# Side-chain preferences at a nanobody interface with an ankyrin repeat protein

The target is an ankyrin repeat domain-containing protein from Bdellovibrionales, and the sequence used may represent just one of its domains.

Target sequence: MLKGFNSDVEFDGRTYHVQTEDWGQRNPFLVSRVFLHGAVLRTLKTSYTDVLPEALAKDKQALHLAMELQHQKILDLLLSGKLVN

The site is largely helical, with adjoining strand and loop residues. The binder is a nanobody, numbered sequentially along its chain rather than by an antibody convention.

Starting design: EVQLVESGGGLVQPGGSLRLSCAASGSISSFLLLAWYRQAPGKGRELVAGILRNGRTYYADSVKGRFTISRDNAKNTLYLQMNSLRPEDTAVYYCAFSVPFSIEGGNNLYWGQGTLVTVSS

Predicted structure:
């Protein structure tokens, strides 16, 4: 099981919590959730093969890099005001 | 948006070598995967080689030991050194760069337009 990411981000006077997790090979998605005040605002699912060719979709290092980059991109979108609902 | 332009293709004899380049209009250091694909006439596009952001490389079995992928982040360029070329390596070669995700969904690859490699006596 790959270690996930958790971050808090301040934008426009609000604190958002972002969690990114790997659902594993039986459910091959990298899933991020964006929280505000304890409620989920967004769930963002990326299938392994949306970001990696099939040959790399079982590679733990490749998946962990994909998780990290997805998490960072979501933080960047929050900070730029482009993700909020 | 990044634009990708391949170069270095051409006609080469079996056993020869070519070096392909893929020039990007912006930084390549932020992508998850930088890859070369090829498509022979009448066949689907296949992964040839890839290099992950952390430098780890992958090669299709048909090219292991003959092809080398590399990158130059300062020049925003991806390379494919192709040695000991065979007629079955004849294809259009494409570079493709993977982004981590798209908020709109869909395919997360940027593609070049391709460069033709012909291996023939």
């Amino acid at each position: 099981m790959l270690k996930g990411f958790n971050s808090d981000v301040e934008f426009d006077g609000r604190t958002y919590h972002v969690q990114t997790e790997d659902w594993g090979q039986r459910n091959p998605f990298l899933v991020s959730r964006v929280f505000l005040h304890g409620a989920v605002l967004r769930t963002l699912k990326t299938s392994y093969t949306d970001v990696l060719p099939e040959a790399l979709a079982k590679d733990k290092q490749a998946l962990h890099l994909a998780m990290e980059l997805q998490h960072q991109k979501i933080l960047d979108l929050l900070l730029s005001g482009k993700l909020v609902n | 948006e990044v634009q990708l332009v391949e170069s270095g293709g051409g006609l080469v004899q079996p056993g020869g070598s070519l070096r392909l380049s893929c020039a990007a209009s912006g930084s390549i250091s932020s992508f998850l995967l930088l890859a070369w694909y090829r498509q022979a006439p009448g066949k689907g596009r296949e992964l040839v080689a890839g290099i992950l952001r952390n430098g780890r490389t992958y090669y299709a079995d048909s090219v292991k030991g003959r092809f080398t992928i590399s990158r130059d982040n300062a020049k925003n360029t991806l390379y494919l050194q192709m040695n000991s070329l065979r007629p079955e390596d004849t294809a259009v070669y494409y570079c493709a760069f993977s982004v981590p995700f798209s908020i709109e969904g869909g395919n997360n690859l940027y593609w070049g337009q391709g460069t033709l490699v012909t291996v023939s006596s």

All structures and binding effects here are computed rather than measured, and may be mistaken. Each mutant is made from, and compared with, the best design so far, called the parent.

## The CDR loops on the helical face

The first mutant is Leu52Phe/Val99Leu/Ile103Leu. In the starting binder, Leu52 rests on target Ala62, Val99 grazes Val51 and Ile103 meets Leu83. The combination is predicted to improve binding and becomes the parent. Phe52 additionally reaches target Leu56 and Leu65, Leu103 lies against Leu77, and Leu99 remains peripheral. Broader hydrophobic coverage by the ring may contribute.

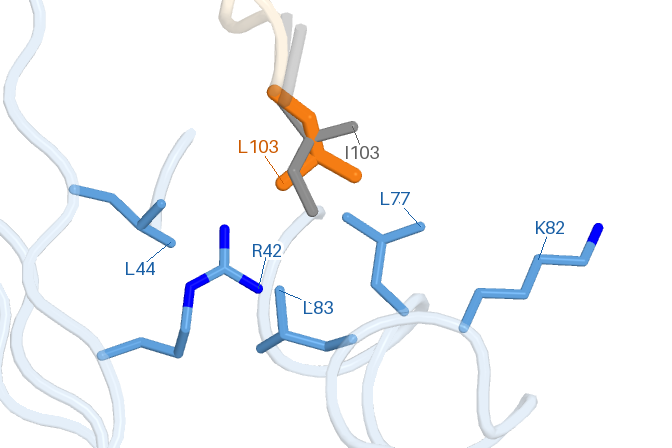
Ile103Leu near target Leu44, Leu77 and Leu83, with the old side chain gray, the new one orange and target residues blue. In every panel, a dashed line is a polar contact in that particular model; the discussion ignores those that don't recur across predictions.

Leu32Phe/Asn108Ser alters a leucine lying among target Val51, Leu52, Leu65, Ala66 and Leu69, and an asparagine whose backbone hydrogen-bonds to that of target Asp50. This mutant is expected to be a much weaker binder. Phe32 keeps the same neighbors, while Ser108 only brushes Asp50, so poorer anchoring of CDR3 is a possible cause.

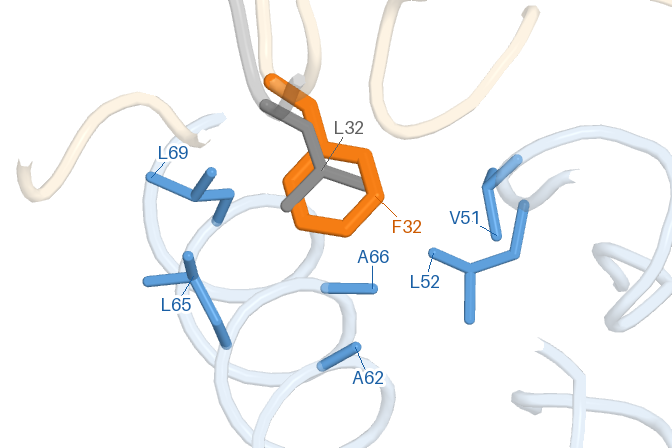
Leu32Phe among target Val51, Leu52, Leu65, Ala66 and Leu69.

In Phe52Leu/Ser98Val/Pro100Ile, the outgoing ring covers target Leu56, Ala62 and Leu65, the serine hydrogen-bonds to the Val51 backbone, and the proline touches Leu69. The predicted effect is negative. Ile100 adds target Val51, Ala66 and Gln70, but binder Leu52 misses Leu56, and Val98 packs without the hydrogen bond. The added contacts may not repay these losses or the loss of proline's rigidity.

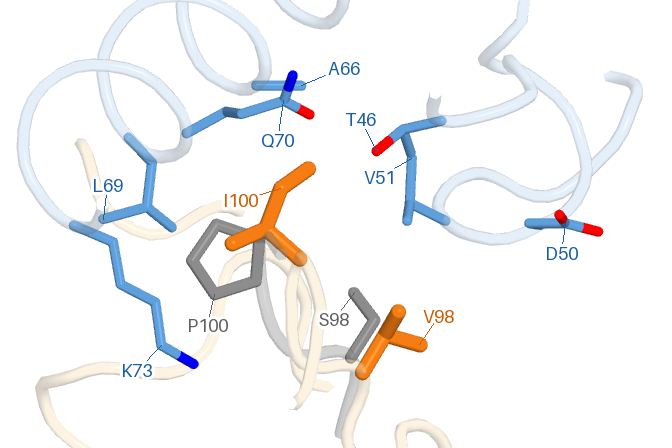
Pro100Ile and Ser98Val beside target Val51, Ala66, Leu69 and Gln70.

Arg56Lys/Leu99Phe/Phe101Tyr comes next. Arg56 forms a salt bridge with target Asp59 and a hydrogen bond with Gln61, Leu99 skims Val51, and Phe101 sits among Leu44, Gln70, Lys73 and Ile74. The mutant is far inferior by the score. Lys56 keeps both polar bonds without packing on Gln61, Phe99 stays marginal, and Tyr101 exchanges Ile74 for Leu77. Its hydroxyl may suit this partly nonpolar recess poorly.

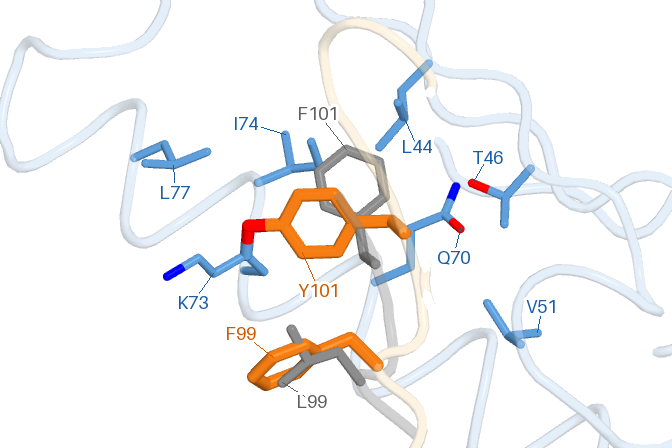
Phe101Tyr and Leu99Phe with target Leu44, Val51, Gln70, Lys73, Ile74 and Leu77.

## Around target Leu65 and Leu69

Arg53Ile/Pro100Phe replaces binder residues that both lean on target Leu69. The pair is expected to reduce affinity sharply. Ile53 adds target Leu65 and Phe100 adds Gln70 and Lys73, so the contacts offer no explanation. Proline may matter for the shape of the loop.

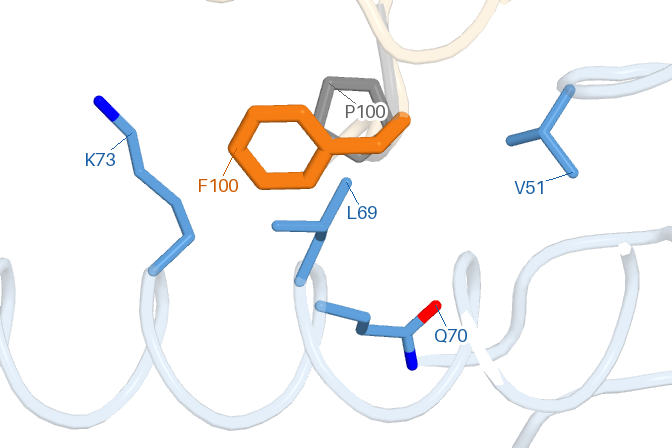
Pro100Phe near target Leu69, Gln70 and Lys73.

Asn54Val/Pro100Leu changes the same proline and an asparagine resting on target Leu65. It is predicted to impair binding severely, and no reliable bound arrangement emerges. Both residues commonly support turns, which aliphatic replacements might disturb.

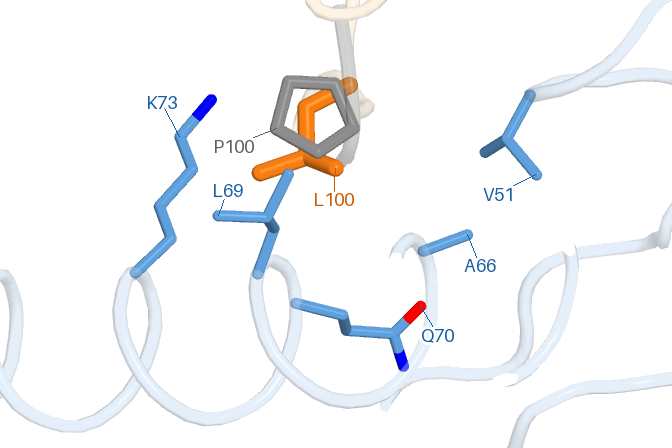
Pro100Leu with target Val51, Ala66, Leu69 and Gln70.

## CDR1 and the borders of the site

Leu33Arg/Arg53Leu/Phe101Tyr involves the leucine against target Pro53, the arginine on Leu69 and the ring beside Ile74. The predicted effect is strongly negative, again with no dependable placement. Burying a charge against the target proline could be costly, though the tyrosine is also suspect.

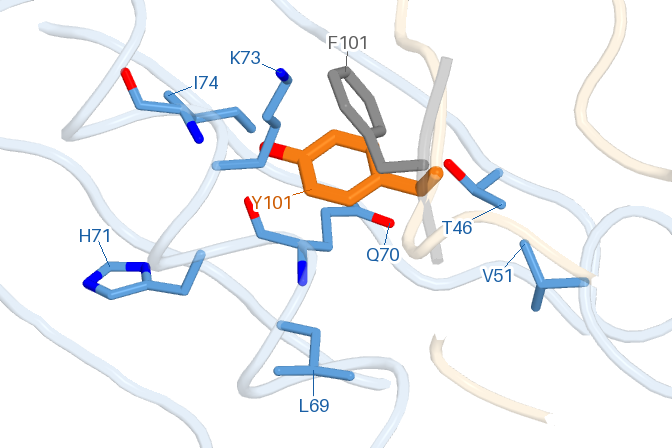
Phe101Tyr, overlaid on the parent's pose, near target Gln70, Lys73 and Ile74.

Arg56Ser/Ser98Arg substitutes the binder's partner for target Asp59 and Gln61, along with the serine bonded to the Val51 backbone. A weaker binder is expected. Arg98 hydrogen-bonds to the target Asp50 backbone and lies along Val51, Leu52 and Pro53, whereas Ser56 merely grazes Leu65. Losing the salt bridge may outweigh those gains.

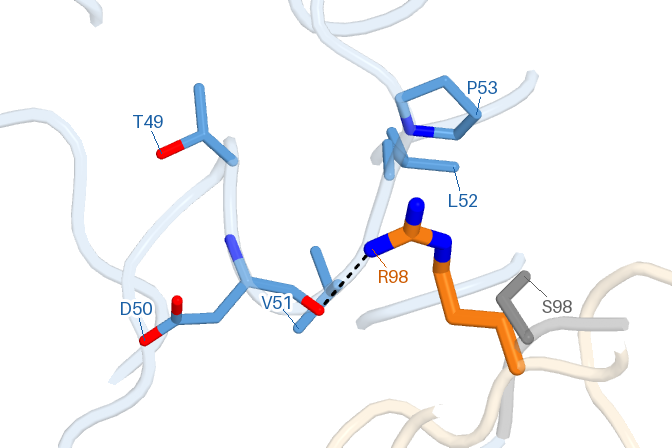
Ser98Arg alongside target Asp50, Val51, Leu52 and Pro53.

Phe52Ile/Arg53Lys/Arg56Lys revises the CDR2 contacts with target Leu56, Ala62 and Leu65 (Phe52), Leu69 (Arg53), and Asp59 and Gln61 (Arg56). By the score, it is markedly inferior. Ile52 loses Leu65, Lys53 picks it up, and Lys56 preserves the arginine's interactions. Such modest shifts do not account for the size of the effect.

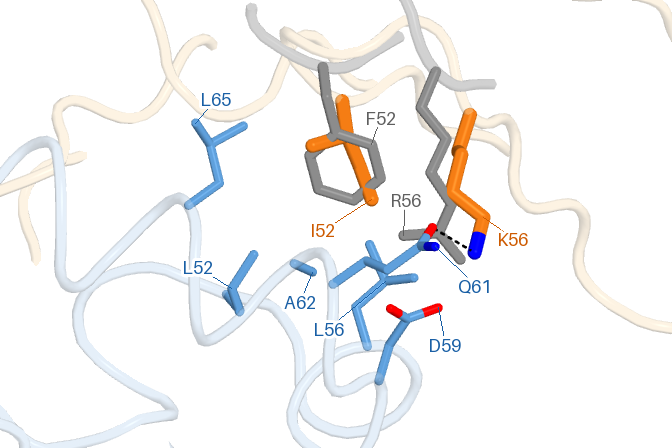
Phe52Ile and Arg56Lys facing target Leu56, Asp59, Gln61, Ala62 and Leu65.

Asn108Leu/Leu109Arg changes the asparagine paired with the target Asp50 backbone and a leucine with no stable target contact. These substitutions are expected to enhance affinity, and both are carried forward. Leu108 packs against target Asp50 and Val51, Arg109 hydrogen-bonds to the backbone of target Leu52, and binder Leu103 gains Leu44. Nonpolar cover beside a long hydrogen-bond donor plausibly suits this edge.

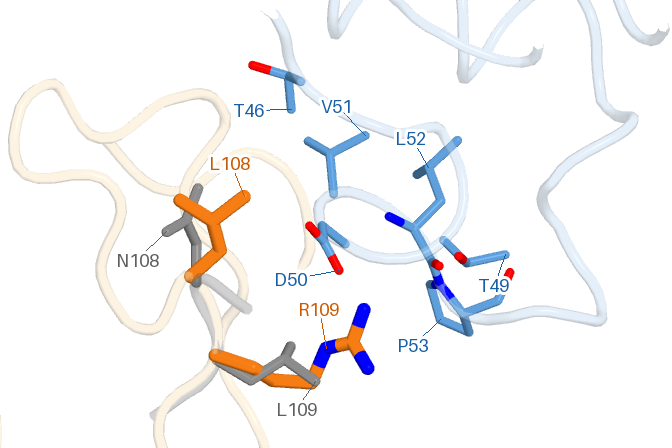
Asn108Leu and Leu109Arg near target Asp50, Val51 and Leu52.

Leu33Asp/Arg53Asn/Asn54Asp alters the binder residues on target Pro53, Leu69 and Leu65, respectively. A far weaker binder is expected, and the model finds no convincing complex. Carboxylates are probably hard to desolvate against these nonpolar partners.

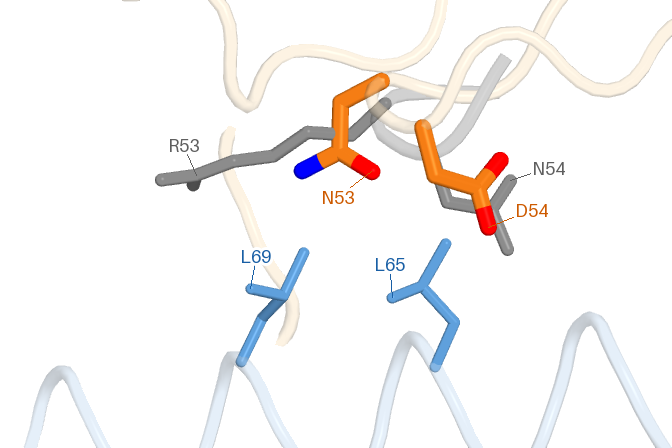
Arg53Asn and Asn54Asp, overlaid on the parent's pose, beside target Leu65 and Leu69.

## The CDR3 contacts and their neighbors

In Leu103Trp/Leu108His, the first leucine contacts target Leu44, Leu77 and Leu83, and the second Asp50 and Val51. The change is predicted to impair binding. Trp103 gains Arg42 and Ile74 but leaves Leu77, His108 loses Val51, and binder Leu32 loses Val51 and Leu69. The bulkier rings may loosen the central packing.

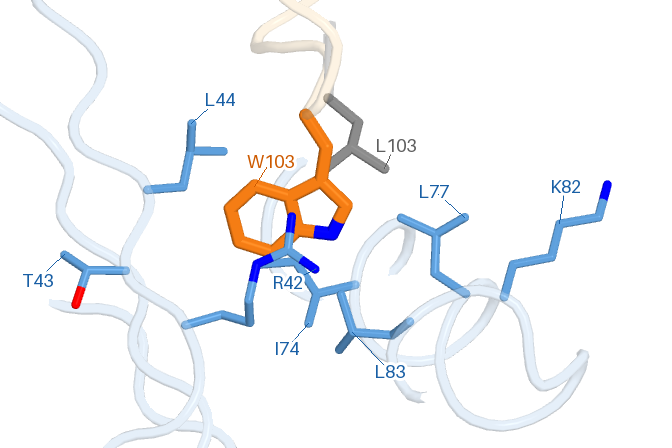
Leu103Trp among target Arg42, Leu44, Ile74, Leu77 and Leu83.

Leu33Ser/Phe101Ile replaces the leucine on target Pro53 and the ring among Leu44, Gln70, Lys73 and Ile74. Affinity is expected to fall steeply, and the binding mode becomes uncertain. Both replacements are smaller and could leave hydrophobic surface uncovered.

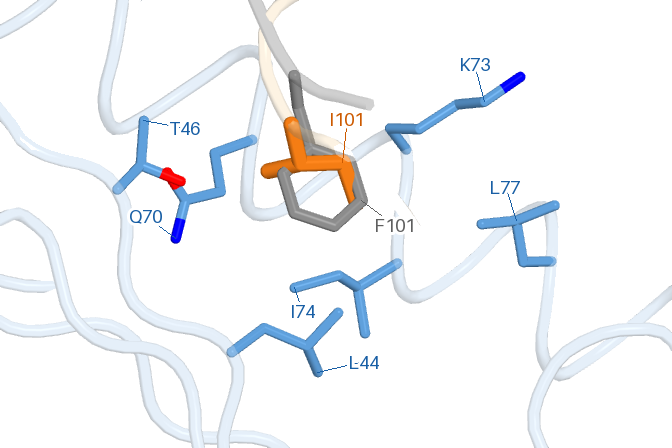
Phe101Ile with target Leu44, Gln70, Lys73 and Ile74.

Leu32Phe/Arg53Ile/Ser98Thr acts on the leucine in the target's Val51–Leu69 patch, the arginine on Leu69, and a serine that now only skims Val51. The predicted effect is positive, making this the new parent. Phe32 keeps the leucine's partners, Ile53 meets Leu65, and Thr98 packs on Val51. Arg109 bonds to the target Asp50 backbone, although Phe52 trades target Leu56 and Leu65 for Leu52, and Arg56 loses its Gln61 bond. Closer nonpolar fit may be responsible. Phe32 and Ile53 each appeared earlier in a much poorer mutant, so their companions or the background evidently matter.

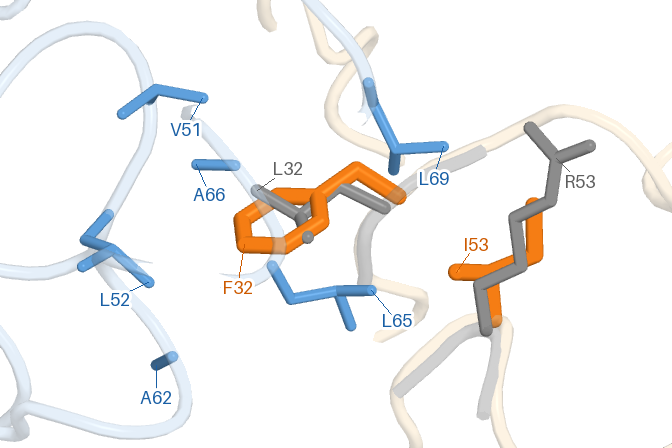
Leu32Phe and Arg53Ile against target Val51, Leu52, Leu65, Ala66 and Leu69.

Arg56Gln/Thr98His/Leu108His changes the arginine paired with target Asp59 and the threonine and leucine that cover Val51. The mutant proves greatly inferior by the score. Gln56 hydrogen-bonds to target Gln61, His98 shifts to Pro53, and His108 retains only Asp50. Uncovering Val51 while giving up the salt bridge is a likely explanation.

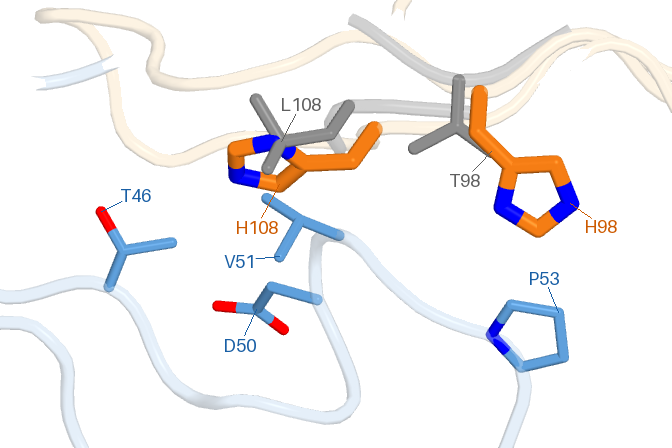
Leu108His and Thr98His around target Asp50, Val51 and Pro53.

Phe32Leu/Thr98Ser/Leu103Ile restores starting residues where the parent contacts the target's Val51–Leu69 patch, Val51 itself, and Leu44, Leu77 and Leu83. It is expected to reduce affinity. Ile103 keeps its partners, but Leu32 loses target Val51 and Leu52, Ser98 scarcely reaches Val51, and Arg109 loses its Asp50 bond. This again suggests that covering Val51 matters.

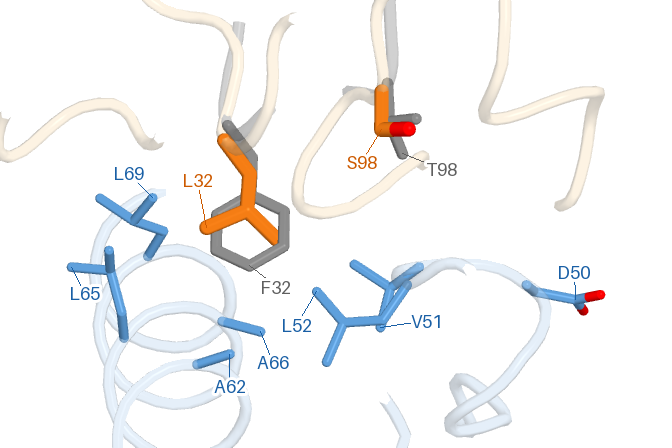
Phe32Leu and Thr98Ser near target Val51, Leu52, Leu65 and Leu69.

Arg56Gln/Tyr58His/Phe101Leu alters the salt bridge to target Asp59, the tyrosine on Leu56 and the ring beside Leu44 and Ile74. The result is inferior by the score. His58 and Leu101 retain their neighbors, but Gln56 only brushes Gln61, and binder Leu103 loses Leu44 and Leu83. The missing charge pair and looser CDR3 packing may both contribute.

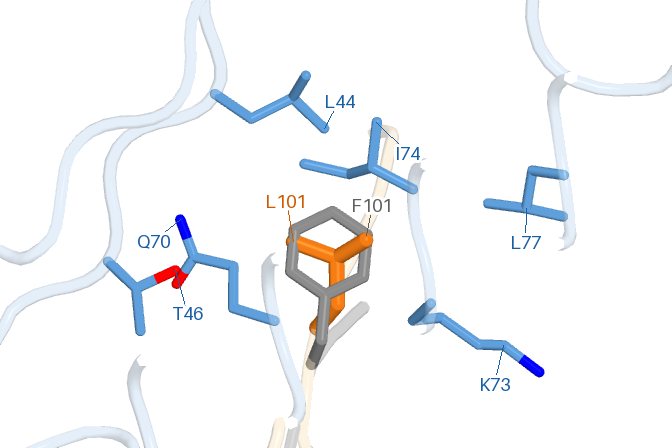
Phe101Leu among target Leu44, Gln70, Lys73 and Ile74.

## What the target wants from a binder

The best design carries Leu32Phe/Leu52Phe/Arg53Ile/Ser98Thr/Val99Leu/Ile103Leu/Asn108Leu/Leu109Arg. It is far superior to the starting design by the score, and its interface is modelled with confidence.

Final design: EVQLVESGGGLVQPGGSLRLSCAASGSISSFFLLAWYRQAPGKGRELVAGIFINGRTYYADSVKGRFTISRDNAKNTLYLQMNSLRPEDTAVYYCAFTLPFSLEGGNLRYWGQGTLVTVSS

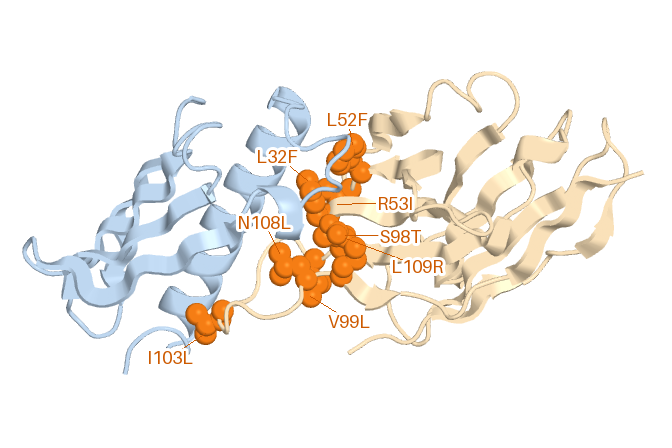
The final complex, with the target pale blue, the binder pale orange and side chains that differ from the start as orange spheres.

Because substitutions always came in groups, individual preferences are inferences. The predictions favor a hydrophobic center, with binder Phe32 on the target's Val51–Leu69 patch, Phe52 and Ile53 beside it, and Thr98 and Leu108 covering Val51. They also favor Pro100 on target Leu69, Phe101 beside Ile74, and an aliphatic residue at 103 against Leu44, Leu77 and Leu83. Binder Leu33 and framework Tyr37 and Leu47 surround target Pro53. At the rim, arginine is preferred at 56, pairing with target Asp59, and at 109, bonding to the target backbone.

The predictions argue against polar or charged residues at binder position 33, acidic groups facing target Leu65, histidine at 108, and the tested replacements of Arg56, Pro100 and Phe101. Additional contacts alone do not ensure stronger predicted binding.